Researcher: This site mixes opposite charges with greasy side chains and exposed backbone, so a binder has to satisfy polar groups while covering nonpolar ones. The target is an EthD domain-containing protein from Rhodobacterales, possibly just one domain of it, and the binder is a nanobody.

Target: MTLFASIVRRTGPRSQEEMDAYKAAHQKVFGNCADVPTFLRSPKDDTLAAVVGEVHDLEEMRRISRTPEGDALMRKYGFLEQLDYFIEEA

Starting nanobody: QVQLVETGGGLVQPGGSLRLSCTASGFTFSESRMTWYRQAPGKQRELVAVIFAGDSSANYTDSVRGRFTISRDNTKNMVYLQMNSLKPEDTAVYYCNVDRSESWGQGTQVTVSS

A model of the two together, with the target as the first chain:
């Protein structure tokens, strides 16, 4: 289990309703390898966001993100690209 | 090695259309997200659109949504960018890429001018 932070470019901010639906779907798709993350927005740039959470199996999380189910979630979030990511220092 | 070759650029008038093509190799294309970027003179490279591997759906930046369409052909390892209603601000060198690969093609120049 490790803390993971991802800095992403997305199409724009999401409403609370959209974020609630996305969090529920995230649990269904990634729940076996990661907790539902905290989603952070940039106050200066509506297309910049961070996704922060505990990951139990990073390799599995990355594998799932490339499946049809994972891609669909990334698309619904408005994902454009991962700019960088960070893993908790051991 | 990831290799990317962009073609289809040219000179067009405002309101015109172009179709860009990207031939990709060196990775499992059908399982990868593909992206178009552009870089105008004196500016940093910016993302334009991403096409997802699973259902070939796409996301676009606001500046191009409704005018550009990204698509893919997994049998040919190709990604396309159909650009309609072109504006002078779309003038740039266009690049395709995969999951922020550090390998870049030469790009293809798009110039929108009267």
């Amino acid at each position: 289990m490790t803390l993971f932070a991802s800095i992403v470019r997305r199409t724009g901010p999401r409403s609370q309703e959209e974020m609630d639906a996305y969090k529920a779907a995230h649990q269904k798709v990634f729940g076996n390898c990661a907790d539902v993350p905290t989603f952070l927005r940039s106050p200066k740039d509506d297309t910049l966001a961070a996704v922060v959470g505990e990951v139990h199996d990073l390799e599995e999380m990355r594998r799932i993100s490339r499946t049809p189910e994972g891609d669909a979630l990334m698309r619904k979030y408005g994902f454009l690209e991962q700019l960088d990511y960070f893993i908790e220092e051991a | 090695q990831v290799q990317l070759v962009e073609t289809g650029g040219g000179l067009v008038q405002p309101g015109g259309s172009l179709r860009l093509s990207c031939t990709a190799s060196g990775f499992t294309f059908s399982e990868s997200r593909m992206t178009w970027y552009r870089q105008a003179p004196g500016k940093q490279r910016e993302l334009v659109a991403v096409i997802f591997a699973g259902d070939s759906s796409a996301n676009y930046t606001d500046s191009v949504r409704g005018r550009f369409t990204i698509s893919r052909d997994n049998t040919k390892n190709m990604v396309y960018l159909q650009m309609n209603s072109l504006k002078p601000e779309d003038t740039a060198v266009y690049y395709c890429n995969v999951d922020r690969s550090e390998s870049w093609g030469q790009g293809t120049q798009v110039t929108v001018s009267s």

Modeller: All structures and binding outcomes here are computational estimates, and none has been measured. Numbering runs sequentially along each chain, without an antibody scheme. The target offers helical Ser65, Arg66, Asp71, Met74 and Arg75, strand residues Leu80 and Glu81, and loop residues Thr11, Gly78 and Phe79. Each trial is compared with the working design, the best so far.

Researcher: Does glycine in place of Asp99, in the binder's CDR3, enhance binding?

Modeller: No, predicted binding drops sharply. Asp99 forms a salt bridge with the target's Arg66, and the variant has no reliable pose. Losing the acid may matter, or glycine may loosen the loop.

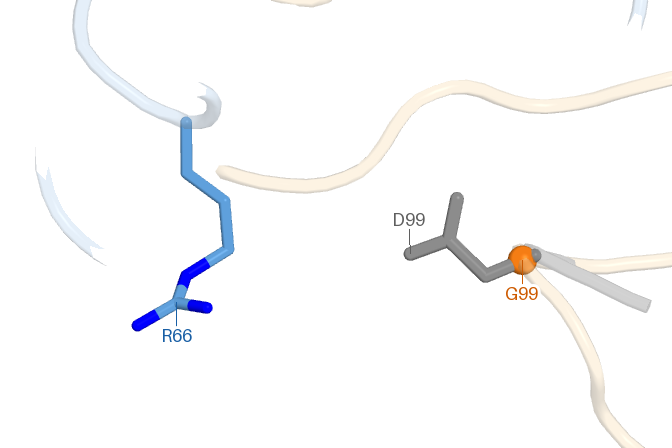
Glycine in place of Asp99 near target Arg66, with the old side chain gray, the new one orange and target residues blue. These views use one predicted model apiece and draw its polar contacts as dashes; the discussion ignores those that don't recur across predictions.

Researcher: Give me a call on leucine in place of Asn59, in CDR2: keep, cut or indifferent?

Modeller: Cut; modelled binding is far worse. Asn59 rests against the target's Thr11 and Gly78 and hydrogen-bonds to the backbone of Arg75 and Phe79. Leucine is similar in size but cannot make those bonds, which may be why no convincing complex emerges.

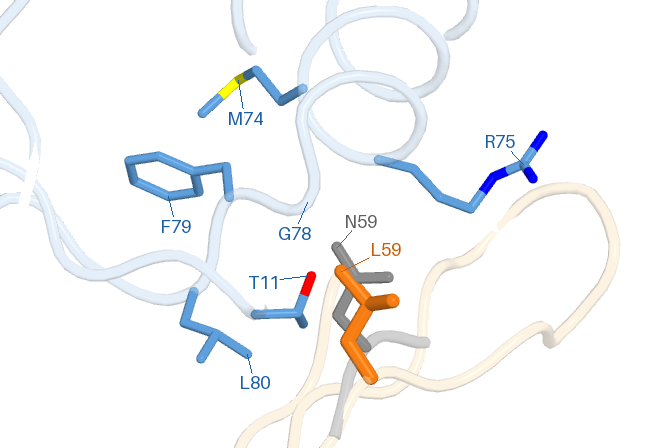
Leucine in place of Asn59, with target Thr11, Arg75, Gly78 and Phe79.

Researcher: Is serine in place of Arg33, in CDR1, an improvement or a regression?

Modeller: A large predicted regression. Although it lies near the target's positive Arg66, Arg33 forms a salt bridge with target Asp71 and a hydrogen bond to the Ser65 backbone. Serine is uncharged and probably too short to reach either, and the pose becomes uncertain.

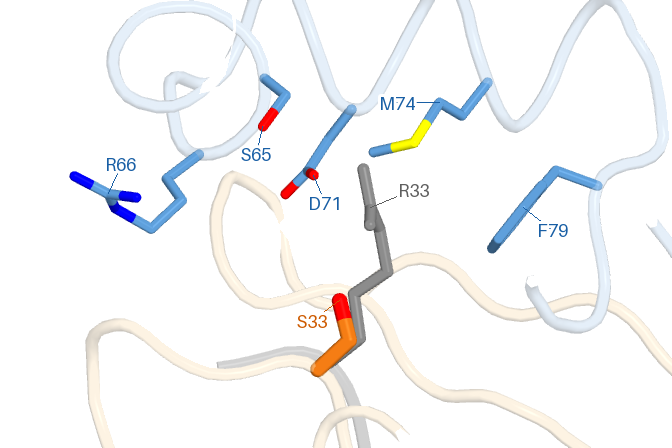
Serine in place of Arg33, with target Ser65, Arg66 and Asp71.

Researcher: Is threonine in place of Glu31, also in CDR1, predicted to give the better binder?

Modeller: No, it is predicted to be comparable. Glu31 only grazes the target's Arg66, and threonine makes no lasting contact, so this peripheral charge seems to contribute little. Glu31 stays.

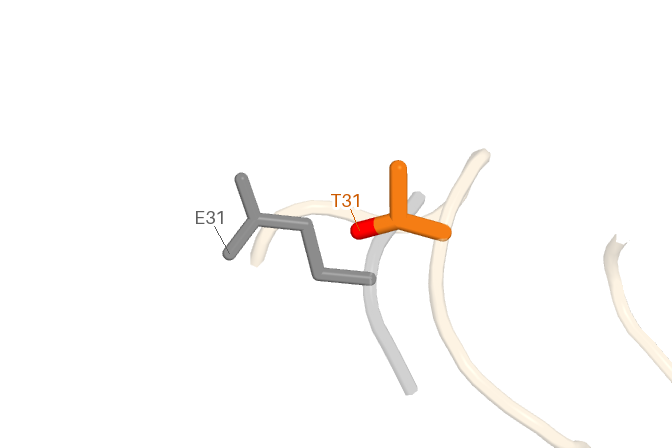
Threonine in place of Glu31, with no target residue close enough to draw.

Researcher: If we put lysine in place of Arg33 and arginine in place of Val50, in CDR2, do we lose affinity?

Modeller: Yes, predicted affinity falls steeply. Lysine keeps the charge but lacks the forked, flat group with which Arg33 can engage the target's Asp71 and Ser65. Meanwhile a bulky cation replaces the valine lying against target Leu80. No dependable pose results, and either mutation could be responsible.

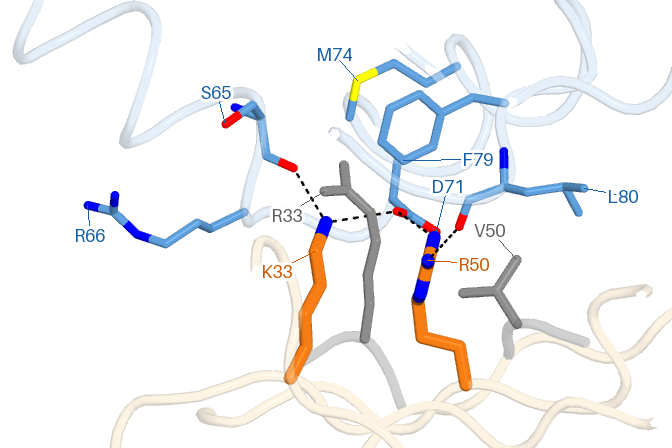
Lysine in place of Arg33 and arginine in place of Val50, with target Ser65, Arg66, Asp71 and Leu80.

Researcher: Does tyrosine in place of Ser57, in CDR2, strengthen binding?

Modeller: No, computed binding is much weaker. Ser57 sits against the target's Arg75 and hydrogen-bonds to it. Tyrosine also has a hydroxyl, but on a rigid ring that may be hard to accommodate here. With the variant's placement unresolved, that remains an inference.

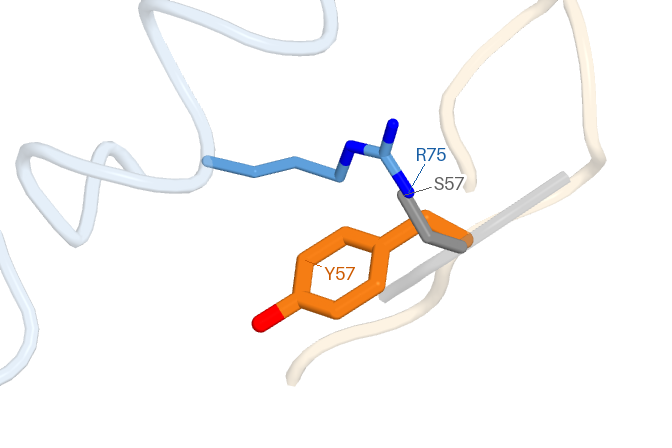
Tyrosine in place of Ser57, beside target Arg75.

Researcher: What is your call on valine in place of Arg33?

Modeller: Cut; predicted binding worsens greatly, again without a trustworthy pose. Valine offers neither a charge for the target's Asp71 nor a side-chain donor for the Ser65 backbone. Together with the serine result, this suggests that the position needs arginine's reach and polar tip.

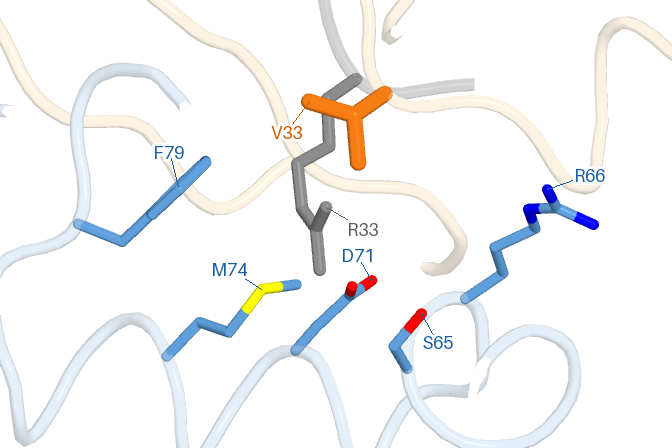
Valine in place of Arg33, with target Ser65, Arg66 and Asp71.

Researcher: Is leucine in place of Ala53, in CDR2, a step forward or back?

Modeller: A predicted step forward, and it enters the working design. Ala53 hydrogen-bonds through its backbone to the target's Asp71. Leucine keeps that bond and adds side-chain contact with Arg66 and Asp71. Even charged residues have nonpolar stems, and covering them plausibly outweighs the accompanying loss of binder Ser57's hydrogen bond to target Arg75.

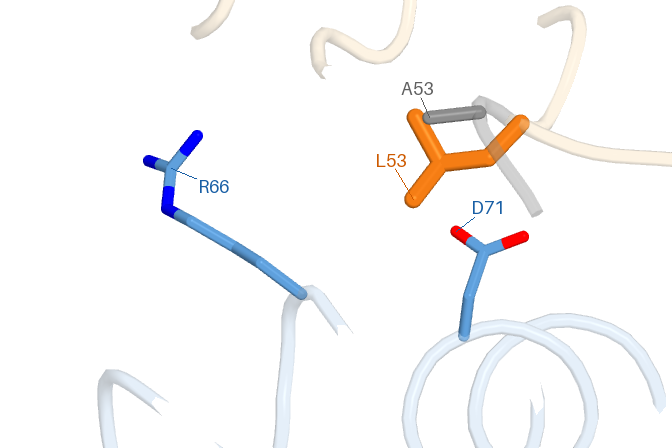
Leucine in place of Ala53, with target Arg66 and Asp71.

Researcher: Does arginine in place of Ser57 make a better binder?

Modeller: No, the prediction is about level, so Ser57 stays. Like serine, arginine leans on the target's Arg75, but it brings like charges together, and binder Arg33 also lies close to target Arg66 in this model. Its flexible chain may fit where tyrosine's ring does not, with any extra contact offset by repulsion.

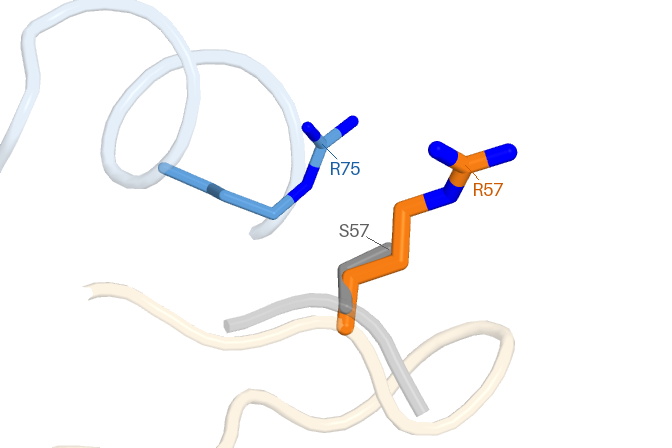
Arginine in place of Ser57, beside target Arg75.

Researcher: With glutamate in place of Leu53 and phenylalanine in place of Arg100, in CDR3, do we lose affinity?

Modeller: Yes, a great deal is predicted to go, and the binder has no credible pose. Leu53 lies against the target's Arg66 and Asp71, whereas Arg100 only brushes Gln82 and Leu83. An acid beside target Asp71 could be repelled, but the two mutations cannot be separated here.

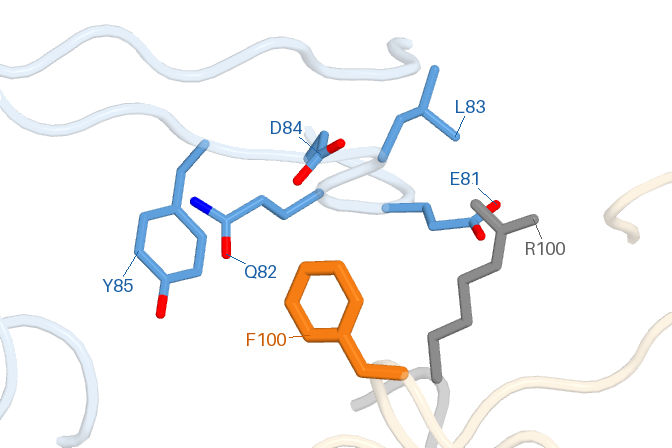
Phenylalanine in place of Arg100, with target Glu81, Gln82 and Leu83.

Researcher: Does glycine in place of Ser57 enhance binding?

Modeller: Yes, modelled binding improves, and Gly57 is carried forward. Serine rests on the target's Arg75, while glycine hardly reaches it. However, the neighbouring binder Ser56 gains a backbone hydrogen bond to Arg75, so glycine may let the loop settle more favorably. The gain comes despite binder Arg100 now approaching target Arg66.

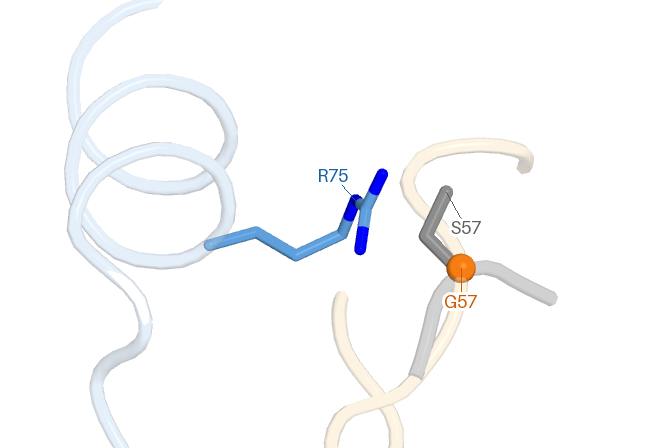
Glycine in place of Ser57, beside target Arg75.

Researcher: Keep or cut glutamate in place of Leu53 together with tryptophan in place of Ala58, in CDR2?

Modeller: Cut; computed binding is far poorer, with no settled pose. In the working design, Leu53 contacts the target's Asp71 through both side chain and backbone, and Ala58's backbone bonds to target Arg75. Charge repulsion or tryptophan's bulk could disturb this. Glu53 is common to both of these paired losses, but is never tried alone.

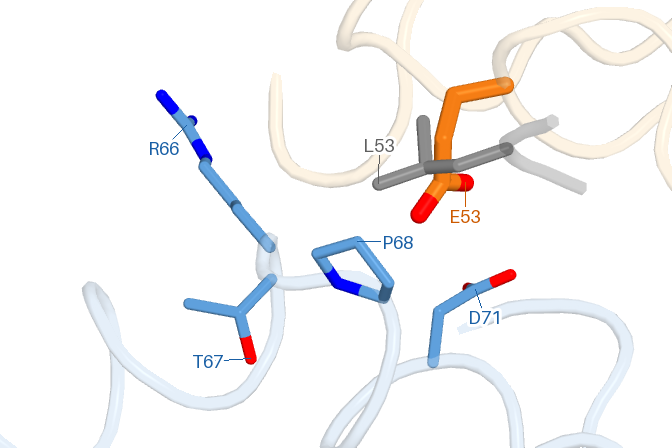
Glutamate in place of Leu53, with target Arg66, Pro68 and Asp71.

Researcher: Are glutamate in place of Asp99 and glycine in place of Arg100 together an improvement or a regression?

Modeller: A predicted improvement, and both join the working design. By now Asp99 only skims the target's Arg66, and glutamate lightly touches Arg66 and Phe79. Arg100 sits near the positive Arg62 and Arg66 of the target, while glycine makes no persistent contact. Relieving repulsion while retaining an acid is a plausible explanation, though neither mutation can take the credit alone.

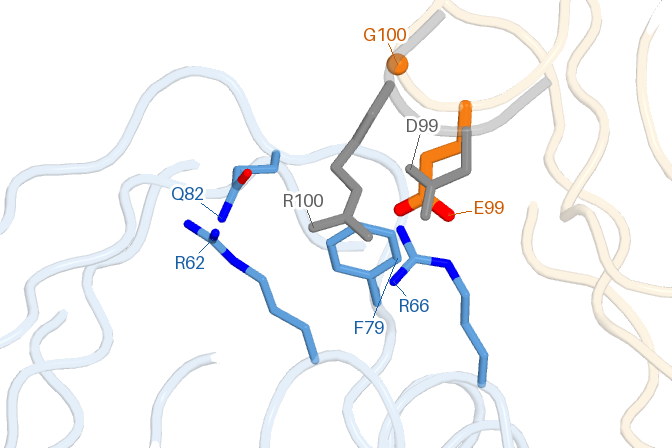
Glutamate in place of Asp99 and glycine in place of Arg100, with target Arg62, Arg66 and Phe79.

Researcher: Is leucine in place of Ala58 expected to bind better?

Modeller: No, it is expected to be much worse. Alanine and leucine each make only glancing contact with the target's Arg75, so the contacts do not explain the loss.

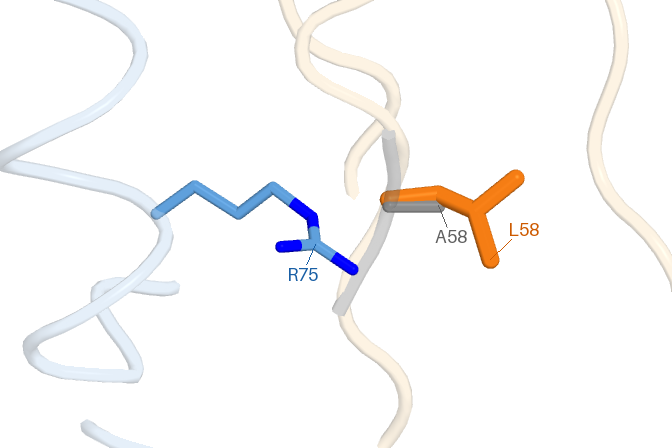
Leucine in place of Ala58, near target Arg75.

Researcher: Do threonine in place of Ser56, in CDR2, and aspartate in place of Glu99 cost us affinity?

Modeller: Yes, predicted affinity falls, so neither is kept. Ser56 hydrogen-bonds to the target's Asp71 and, through its backbone, to Arg75. Threonine holds neither bond despite its hydroxyl, perhaps because its branch shifts the loop. Asp99 turns a light touch on target Arg66 into a salt bridge, yet the pair still loses ground.

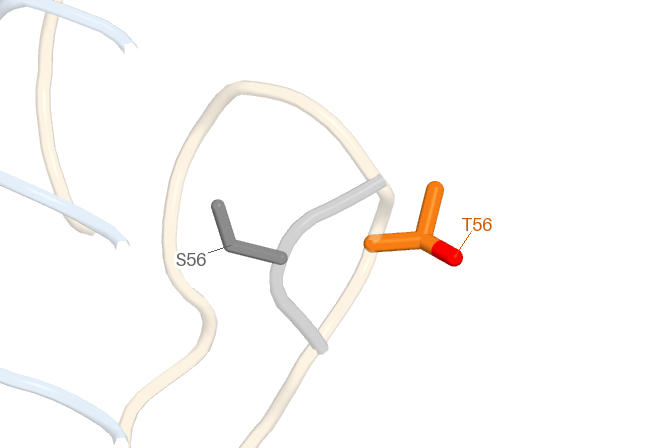
Threonine in place of Ser56, with the old binder laid onto the new pose and no target residue close enough to draw.

Researcher: Does phenylalanine in place of Ser56 enhance binding?

Modeller: No, it reduces predicted binding. Serine's bonds to the target's Asp71 and Arg75 disappear, and the ring finds no stable contact in exchange. This mutation comes alone, so it supports the idea that a small polar side chain suits the position.

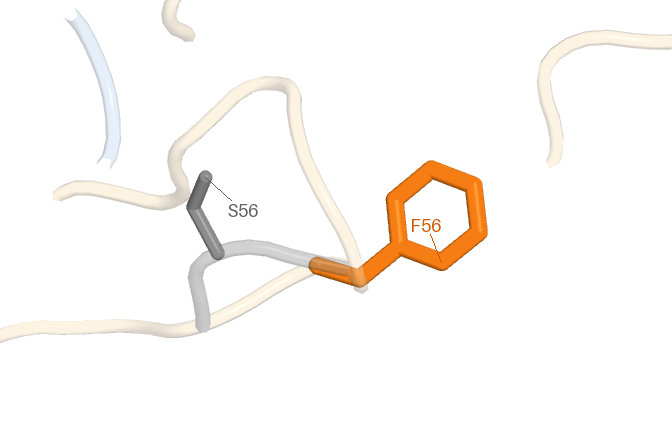
Phenylalanine in place of Ser56, with the old binder laid onto the new pose and no target residue close enough to draw.

Researcher: Which design comes out best overall?

Modeller: The one carrying Leu53, Gly57, Glu99 and Gly100. It is predicted to bind far better than the starting nanobody, and its interface is modelled with confidence.

Final nanobody: QVQLVETGGGLVQPGGSLRLSCTASGFTFSESRMTWYRQAPGKQRELVAVIFLGDSGANYTDSVRGRFTISRDNTKNMVYLQMNSLKPEDTAVYYCNVEGSESWGQGTQVTVSS

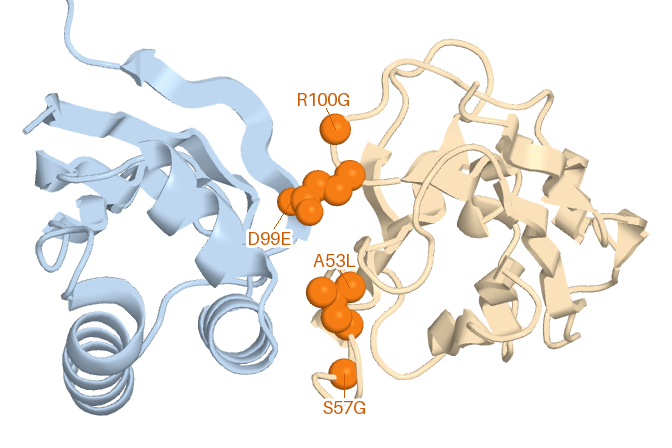
The whole final complex, with the target pale blue, the binder pale orange and side chains that differ from the start as orange spheres.

Researcher: So what does this target want from a binder?

Modeller: The predictions favor arginine at binder position 33, reaching the target's Asp71 and Ser65 backbone, and asparagine at 59, bonding to the target backbone at Arg75 and Phe79. Around target Asp71, they favor a nonpolar leucine at 53 and a small hydrogen-bonding serine at 56, followed by a flexible glycine at 57 and a compact alanine at 58.

The binder's Phe52 covers target Asp71, Met74, Arg75 and Phe79. Its Val50 and framework Leu47 lie on target Leu80, and framework Tyr37 bonds to target Glu81. None of these is mutated alone, so their role rests on the modelled contacts. In CDR3, facing the target's arginines, the favored combination is glutamate at 99 with glycine at 100.

The predictions argue against shortening Arg33, making Asn59 nonpolar, putting glycine at 99, placing an aromatic ring at 56 or 57, or enlarging Ala58. An acid at 53 and arginine at 50 also look unfavorable, though that evidence comes only from paired mutations.